Scientist: What surface does this antibody Fv cover on S-adenosylmethionine decarboxylase proenzyme from Eubacteriales? The sequences, numbered sequentially along each chain, are these.

Target: MKYSGYHLVIDLFGCNFDQLENTEYIIEMLKKLARALDTKIVAKAFHKFHPQGFSGALIISESHITIHTWPEDAYIGIDIFTCSKCFDPRKIVAYLKENLIFKKVEIKEILRGKID

Starting design: VH: EVQLQQSGPELVQPGASVKISCKTSGYTFDFDFEHWVKQSHGKSLEWIGGILEEFDIYSYKQSFKDKATLTVDKSSSTAYMELNSLTSEDSAVYYCATLLFAYWGQGTLVTVSA VL: DILLTQSPAILSVSPGERVSFSCRASQSIRNSLHWFQQRINGSPRLLIEYAEKRQSGIPSRFSGSGSGTDFTLTINSVESEDIADYYCQQFYGKPRTFGSGTKLEIK

The two are predicted to dock like this:
Amino acid sequence: MKYSGYHLVIDLFGCNFDQLENTEYIIEMLKKLARALDTKIVAKAFHKFHPQGFSGALIISESHITIHTWPEDAYIGIDIFTCSKCFDPRKIVAYLKENLIFKKVEIKEILRGKID
Amino acid sequence: EVQLQQSGPELVQPGASVKISCKTSGYTFDFDFEHWVKQSHGKSLEWIGGILEEFDIYSYKQSFKDKATLTVDKSSSTAYMELNSLTSEDSAVYYCATLLFAYWGQGTLVTVSA
Amino acid sequence: DILLTQSPAILSVSPGERVSFSCRASQSIRNSLHWFQQRINGSPRLLIEYAEKRQSGIPSRFSGSGSGTDFTLTINSVESEDIADYYCQQFYGKPRTFGSGTKLEIK
């Protein structure tokens, strides 16, 4: 089977409110993640919500990384889409454990653009 | 190469305000925070705050929320910190820093005369 | 605020000796810790990012280790140019905080 893209959909539960409100930390963590995936950031969009919460999107050389935080729900949603690299989900989870506080992770790998 | 050039020393009266500049060269702002740090004589470093002006994101240490105002003029690649209502407690060297503190300005000495 | 406790306050060693600087956080900060050198009359200089990653241009005699609450900066063979104050900084929580520093003296 050949696919055009790989999409990791990641849910983190039991996150720490104060960490998720540290917008500078979240932005720097996203930049570090893009570097760790050996990819180049080509565009970005960020928005900090009032009274809390953050949405970020990075367009990377061959796809994107997005994040949306709900500090009030202790939750983060992250998706990583790529058309040229296959990221090992276990390495991604290890990176997230190093940088974020959470109690539970759920991850789905979705193969996109199946070619028969 | 990246360089941060700060404005020169300031000798100011109590109750006055001062505005310190930090010009970045060799680098365009690339969604990196501009940070400001205070160092009183013989003391450790104290984070004041950071600003990512392009996206209207800023953060202050609570004790500086009413003391410092951070701005950025993107067209001149210059960050500013204004300190108001100065007292002798504000006498210190003030640094700007960027790229997750990889690059620092040379420091600006502020002396508040008694 | 997350407190960083650096010990000892002063290290006095001979050239060529191995020296270690300790930084302890009041709560886990994972790997979100930087080490800085500040020479007399100088600006802080980033040595180690993210606890263990040496900055470009920093001599290989400098290394960092640790995660969670206990962190160590090591100089494996001290040189006279290493006379400085050394600070740790955490950026895991807001506000960012610095340790009180360790002064390195060379005999």

Colleague: It covers a helical face bearing target Glu24, Tyr25 and Glu28, flanked by a strand carrying Lys44 and Phe46 and a helix end around Lys97. Every structure and outcome here is a computed prediction, not a measurement.

Scientist: If the starting design, our incumbent, acquires heavy-chain p.Ile57Val + light-chain p.Asn31Arg, which way does predicted binding move?

Colleague: Downward, most likely. Ile57 packs against target Thr23, while Asn31 grazes target Lys32, Glu98 and Asn99. Valine shortens one side chain and arginine adds bulk and charge to the other, but the variant has no reliable pose to show which matters.

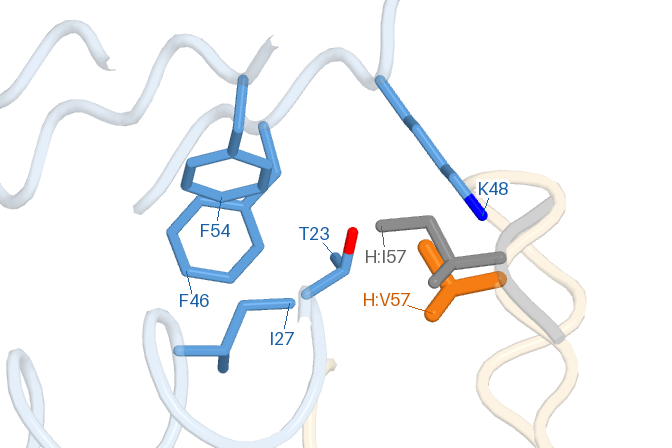
Heavy-chain p.Ile57Val near target Thr23 and Phe46, with the old side chain gray, the new one orange and target residues blue. Each close-up shows one of several predicted models, with close polar atoms joined by dashes; the text counts only contacts that most of the models share.

Scientist: Is light-chain p.Asn31Leu alone an improvement?

Colleague: No, a predicted regression, with no dependable pose. Asn31 makes little contact, but its charged and polar surroundings may suit an amide better than a hydrocarbon.

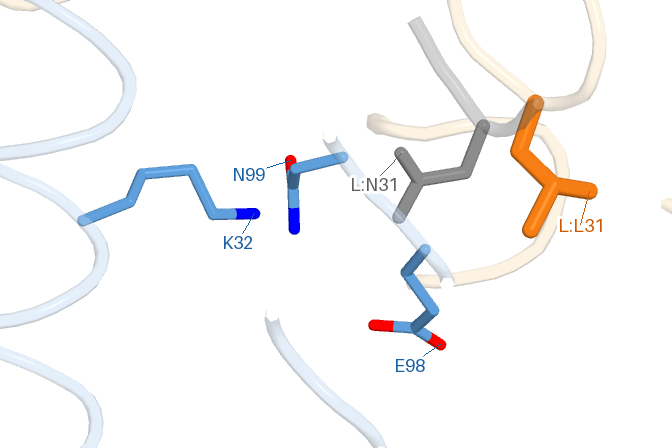
Light-chain p.Asn31Leu beside target Lys32, Glu98 and Asn99.

Scientist: Tell me what heavy-chain p.Phe31Leu + light-chain p.Asn31Ala does to computed affinity.

Colleague: It lowers predicted affinity sharply. Phe31 lies against target Lys31, Ile41 and Lys44, and leucine lacks its broad ring, while alanine removes the light-chain amide. The pose becomes uncertain, and either loss could be responsible.

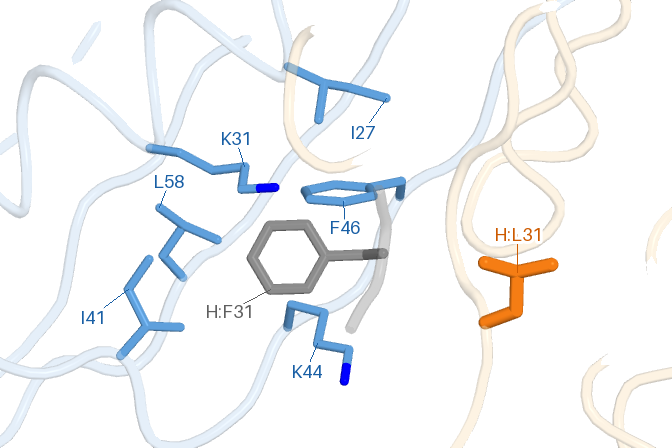
Heavy-chain p.Phe31Leu, laid onto the incumbent's pose, near target Lys31, Ile41 and Lys44.

Scientist: Is modelled binding preserved, improved or reduced following light-chain p.Phe91His?

Colleague: Improved, in the prediction, so this becomes the incumbent. Phe91 packs only on target Tyr25. Histidine keeps that contact, packs against target Glu24 and Glu28, and hydrogen-bonds to Asn22 and Glu28. A polar ring seems to suit this acidic patch, even though light-chain Ser32 and Tyr92 give up some contacts.

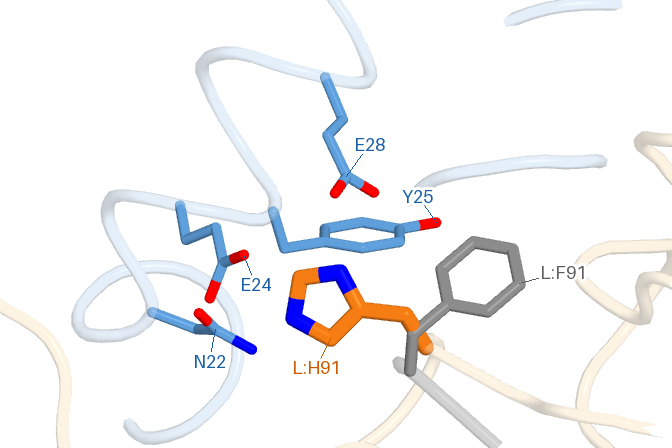
Light-chain p.Phe91His among target Asn22, Glu24, Tyr25 and Glu28.

Scientist: Is the light-chain p.Arg30Glu + p.Ser32Pro variant predicted to bind more weakly than the incumbent, or more strongly?

Colleague: Far more weakly, by prediction, and no pose is convincing. Arg30 hydrogen-bonds to the backbone of target Lys97 and Leu100 and packs on Glu98. Glutamate cannot donate those bonds and may repel Glu98. Ser32 only brushes target Tyr25, but proline could distort its loop.

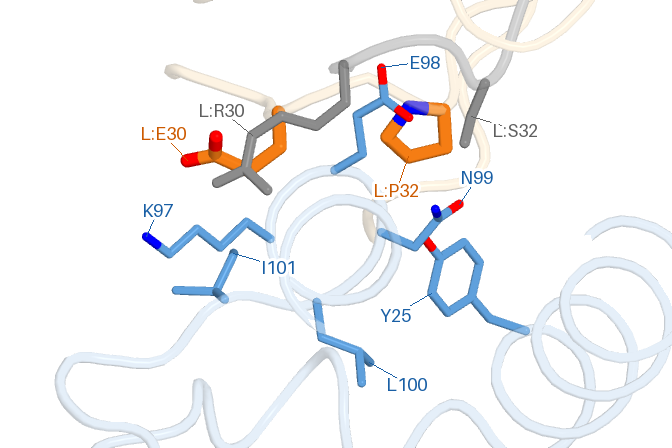
Light-chain p.Arg30Glu + p.Ser32Pro near target Tyr25, Lys97, Glu98 and Leu100.

Scientist: Does heavy-chain p.Phe31Gln + p.His35Ala damage the interface?

Colleague: Yes, binding is expected to suffer badly. In the incumbent, Phe31 rests on target Ile27, Lys31, Ile41, Lys44 and Phe46, and His35 hydrogen-bonds to target Glu24. The variant, which has no trustworthy pose, sacrifices both a hydrophobic ring and a polar partner, so their shares cannot be separated.

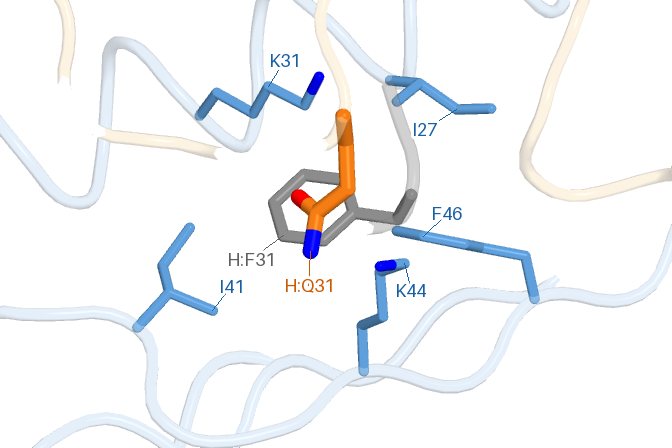
Heavy-chain p.Phe31Gln near target Ile27, Lys31, Ile41, Lys44 and Phe46.

Scientist: Suppose the incumbent acquires heavy-chain p.Asp30Trp. Where does predicted binding go?

Colleague: Steeply downward, most likely. Asp30 forms a salt bridge with target Lys44, which a bulky, neutral tryptophan cannot replace. Lost charge pairing or crowding could explain the drop, though the variant's pose is unresolved.

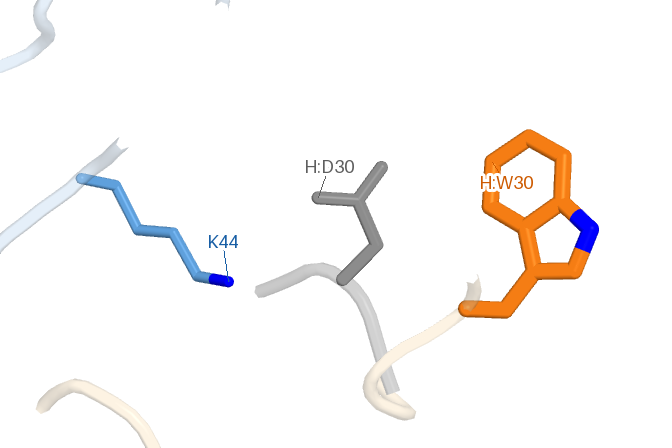
Heavy-chain p.Asp30Trp, laid onto the incumbent's pose, beside target Lys44.

Scientist: Does light-chain p.Arg30Lys + p.Gly93Phe represent an improvement?

Colleague: Yes, a predicted improvement, and both mutations carry forward. Lysine keeps arginine's bond to the target Lys97 backbone but drops its Leu100 and Glu98 contacts. Where Gly93 scarcely meets target Asn22, phenylalanine packs on target Gln19 and Ile101, and light-chain Tyr92 also engages Gln19. The added packing may help, though neither mutation is tested alone.

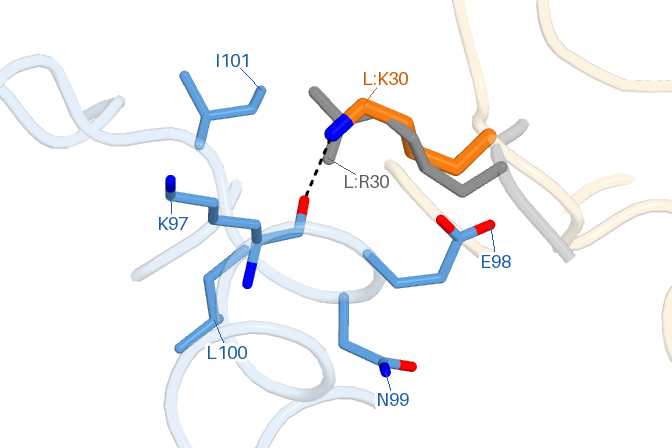
Light-chain p.Arg30Lys near target Lys97, Glu98 and Leu100.

Scientist: What does heavy-chain p.Phe55Gly + light-chain p.Phe93Tyr do to modelled affinity?

Colleague: It lowers predicted affinity. Phe55 covers target Lys44, Ala45 and Phe46, whereas glycine makes no lasting contact. Tyr93 keeps target Ile101 but loses Gln19. Heavy-chain Ile57 shifts from target Thr23 to Phe46, and the heavy-chain Asp30 salt bridge disappears. Uncovering the strand is one plausible cost.

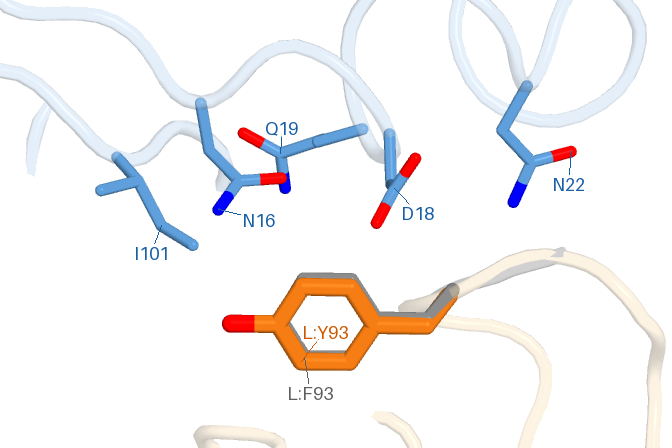
Light-chain p.Phe93Tyr near target Gln19 and Ile101.

Scientist: After light-chain p.Gln55Lys + p.Tyr92Phe + p.Pro95Leu, is computed binding preserved, improved or reduced?

Colleague: Improved, as modelled, and all three join the incumbent. Phe92 retains tyrosine's packing on target Gln19, Tyr25 and Ile101 without its hydrogen bonds to Gln19 and Asn22, so the hydroxyl looks dispensable. Positions 55 and 95 make no stable target contact before or after. Elsewhere, light-chain Phe93 gains target Asn16 while light-chain Tyr50 loses target Lys32. These contacts do not clearly explain the gain.

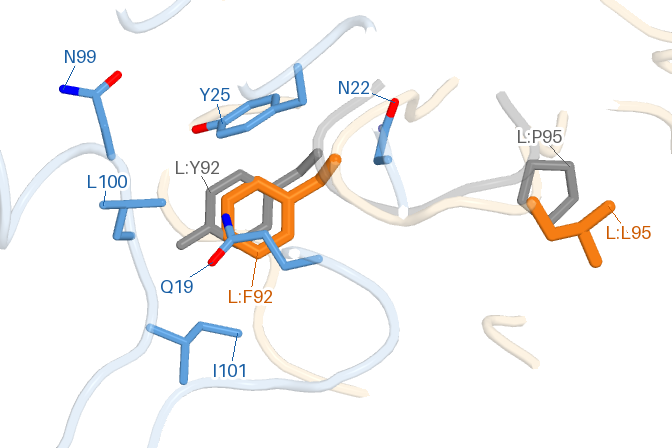
Light-chain p.Tyr92Phe + p.Pro95Leu with target Gln19, Asn22, Tyr25 and Ile101.

Scientist: Is the light-chain p.Asn31Gln variant expected to bind more weakly or more strongly?

Colleague: Probably neither; the predictions are roughly equal, and the incumbent stays. Asparagine skims target Glu98, glutamine has no persistent contact, and light-chain Lys30 loses a bond to the target Leu100 backbone. Keeping an amide may be why this mutation is tolerated where leucine is not.

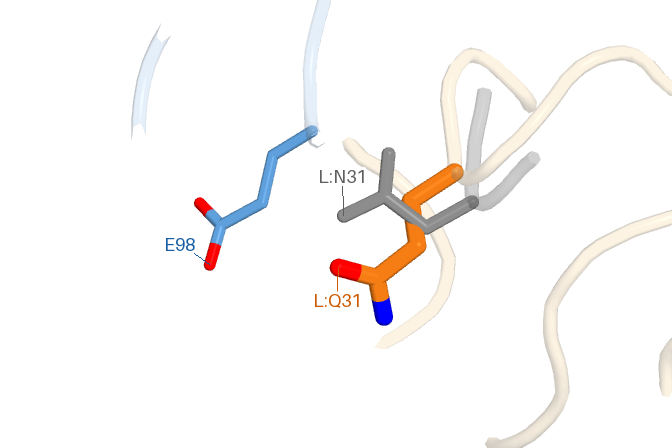
Light-chain p.Asn31Gln beside target Glu98.

Scientist: Can you tell me whether heavy-chain p.Phe55Leu + p.Leu100Ile harms the interface?

Colleague: No harm; it is predicted to benefit binding, and the pair enters the incumbent. Leu55 keeps target Phe46 while releasing Lys44 and Ala45, suggesting that a hydrophobic contact there need not be aromatic. Ile100 packs on target Glu24 and Glu28 as leucine does. Light-chain Lys30 and Asn31 gain packing on target Glu98, and light-chain Tyr50 regains target Lys32, while heavy-chain Phe31 leaves target Ile27 and Lys31. The binder may sit slightly differently, but neither mutation earns sole credit.

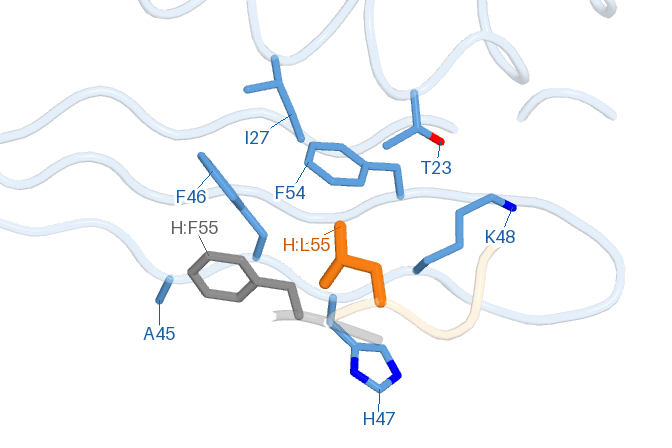
Heavy-chain p.Phe55Leu near target Ala45 and Phe46.

Scientist: With heavy-chain p.Phe31Tyr + p.His35Tyr + light-chain p.Tyr50Ile, which direction does predicted binding take?

Colleague: Far downward, most likely. Tyr31 keeps target Phe46 and adds Lys44, and Tyr35 bonds to target Glu24 as histidine does. Ile50 hardly reaches target Lys32, where tyrosine packs, and light-chain Asn31 loses target Glu98. Such modest changes do not account well for so large a drop.

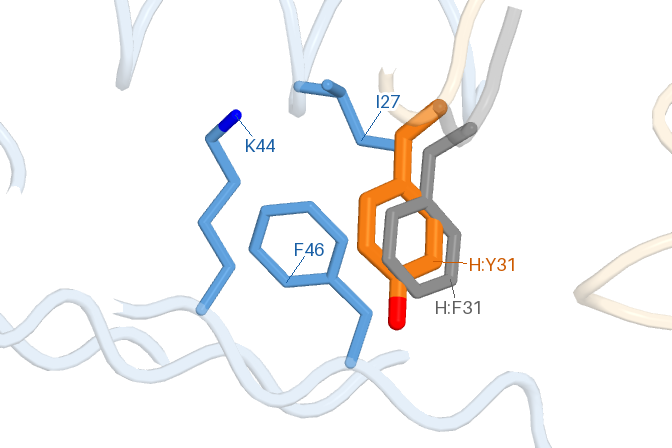
Heavy-chain p.Phe31Tyr near target Ile27, Lys44 and Phe46.

Scientist: Is heavy-chain p.Phe33Gly + light-chain p.Lys94Leu + p.Leu95Glu an improvement?

Colleague: No, a predicted regression. Glycine loses Phe33's packing on target Glu24, which heavy-chain Ile100 also leaves. Lys94 has a backbone hydrogen bond with target Asp18 and packs on Glu21, whereas leucine touches Asn22 instead. Glu95 loses leucine's faint contact with target Asp18. Removing a positive charge and adding a negative one may suit this acidic edge poorly.

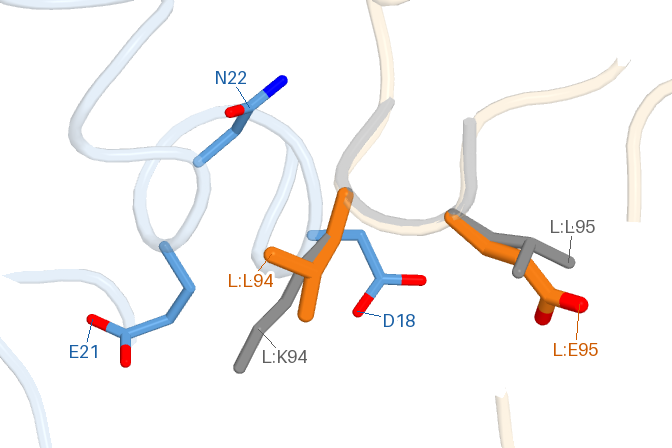
Light-chain p.Lys94Leu + p.Leu95Glu near target Asp18, Glu21 and Asn22.

Scientist: Tell me how light-chain p.Lys30Gly + p.Phe93Ile affects computed affinity.

Colleague: It lowers predicted affinity. Glycine gives up lysine's bond to the target Lys97 backbone and its packing on Glu98, merely grazing Ile101. Ile93 keeps target Asp18 but loses phenylalanine's Ile101 packing and backbone bond with Asn22. Light-chain Asn31 and Lys94 lose contacts too, so both loops appear to loosen.

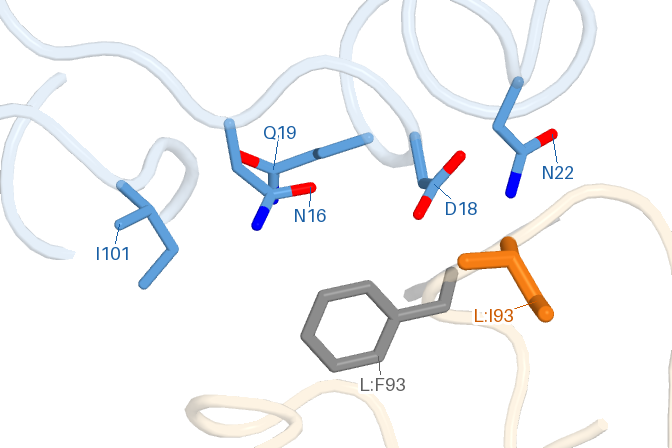
Light-chain p.Phe93Ile near target Asp18, Asn22 and Ile101.

Scientist: Does heavy-chain p.Phe33Ala leave modelled binding preserved, improved or reduced?

Colleague: Preserved, by prediction, so the incumbent stands. Alanine still packs on target Glu24, and heavy-chain Asp30 gains a backbone hydrogen bond with target Lys31. The ring seems unnecessary, although the glycine variant, with its other mutations, cannot show whether even a methyl is needed.

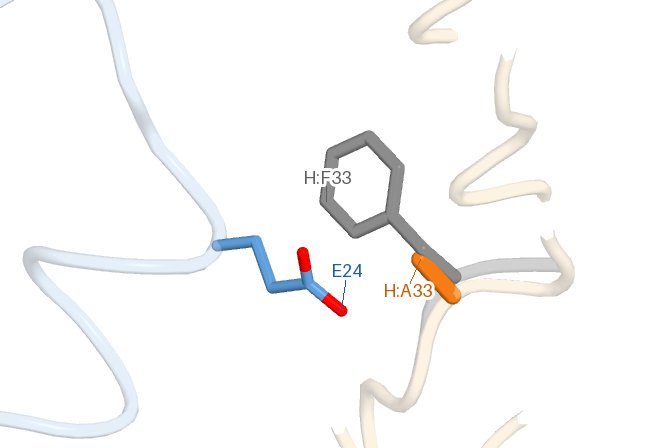
Heavy-chain p.Phe33Ala beside target Glu24.

Scientist: Which design comes out best overall?

Colleague: The one carrying heavy-chain p.Phe55Leu + p.Leu100Ile and light-chain p.Arg30Lys + p.Gln55Lys + p.Phe91His + p.Tyr92Phe + p.Gly93Phe + p.Pro95Leu. It is predicted to bind far better than the starting design, with a confidently modelled interface.

Final design: VH: EVQLQQSGPELVQPGASVKISCKTSGYTFDFDFEHWVKQSHGKSLEWIGGILEELDIYSYKQSFKDKATLTVDKSSSTAYMELNSLTSEDSAVYYCATLIFAYWGQGTLVTVSA VL: DILLTQSPAILSVSPGERVSFSCRASQSIKNSLHWFQQRINGSPRLLIEYAEKRKSGIPSRFSGSGSGTDFTLTINSVESEDIADYYCQQHFFKLRTFGSGTKLEIK

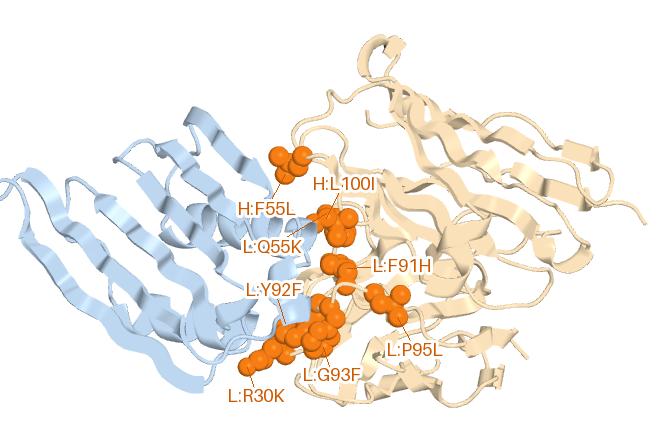
The final complex, target pale blue and binder pale orange, with side chains that differ from the start as orange spheres.

Scientist: So what does this target want from a binder?

Colleague: The predictions favor complementary charges and hydrogen bonds, bordered by hydrophobic packing. Heavy-chain Asp30 and Asp32 pair with target Lys44 and Lys31, while heavy-chain His35 and light-chain Arg96 hold target Glu24. Light-chain 91 prefers histidine to phenylalanine near target Asn22, and light-chain 30 suits a long, positive donor for the target Lys97 backbone. Phenylalanines at light-chain 92 and 93 cover target Ile101, heavy-chain Phe31 and Leu55 cover target Phe46, and heavy-chain Ile100 rests on target Glu24 and Glu28. Heavy-chain 33 tolerates alanine.

The predictions argue against tryptophan at heavy-chain 30 and leucine at light-chain 31, where an amide fares better. Less certainly, because these changes come in combinations, they disfavor replacing heavy-chain Phe31 or His35, cutting heavy-chain 55 or light-chain 30 back to glycine, and placing glutamate near target Asp18 or Glu98.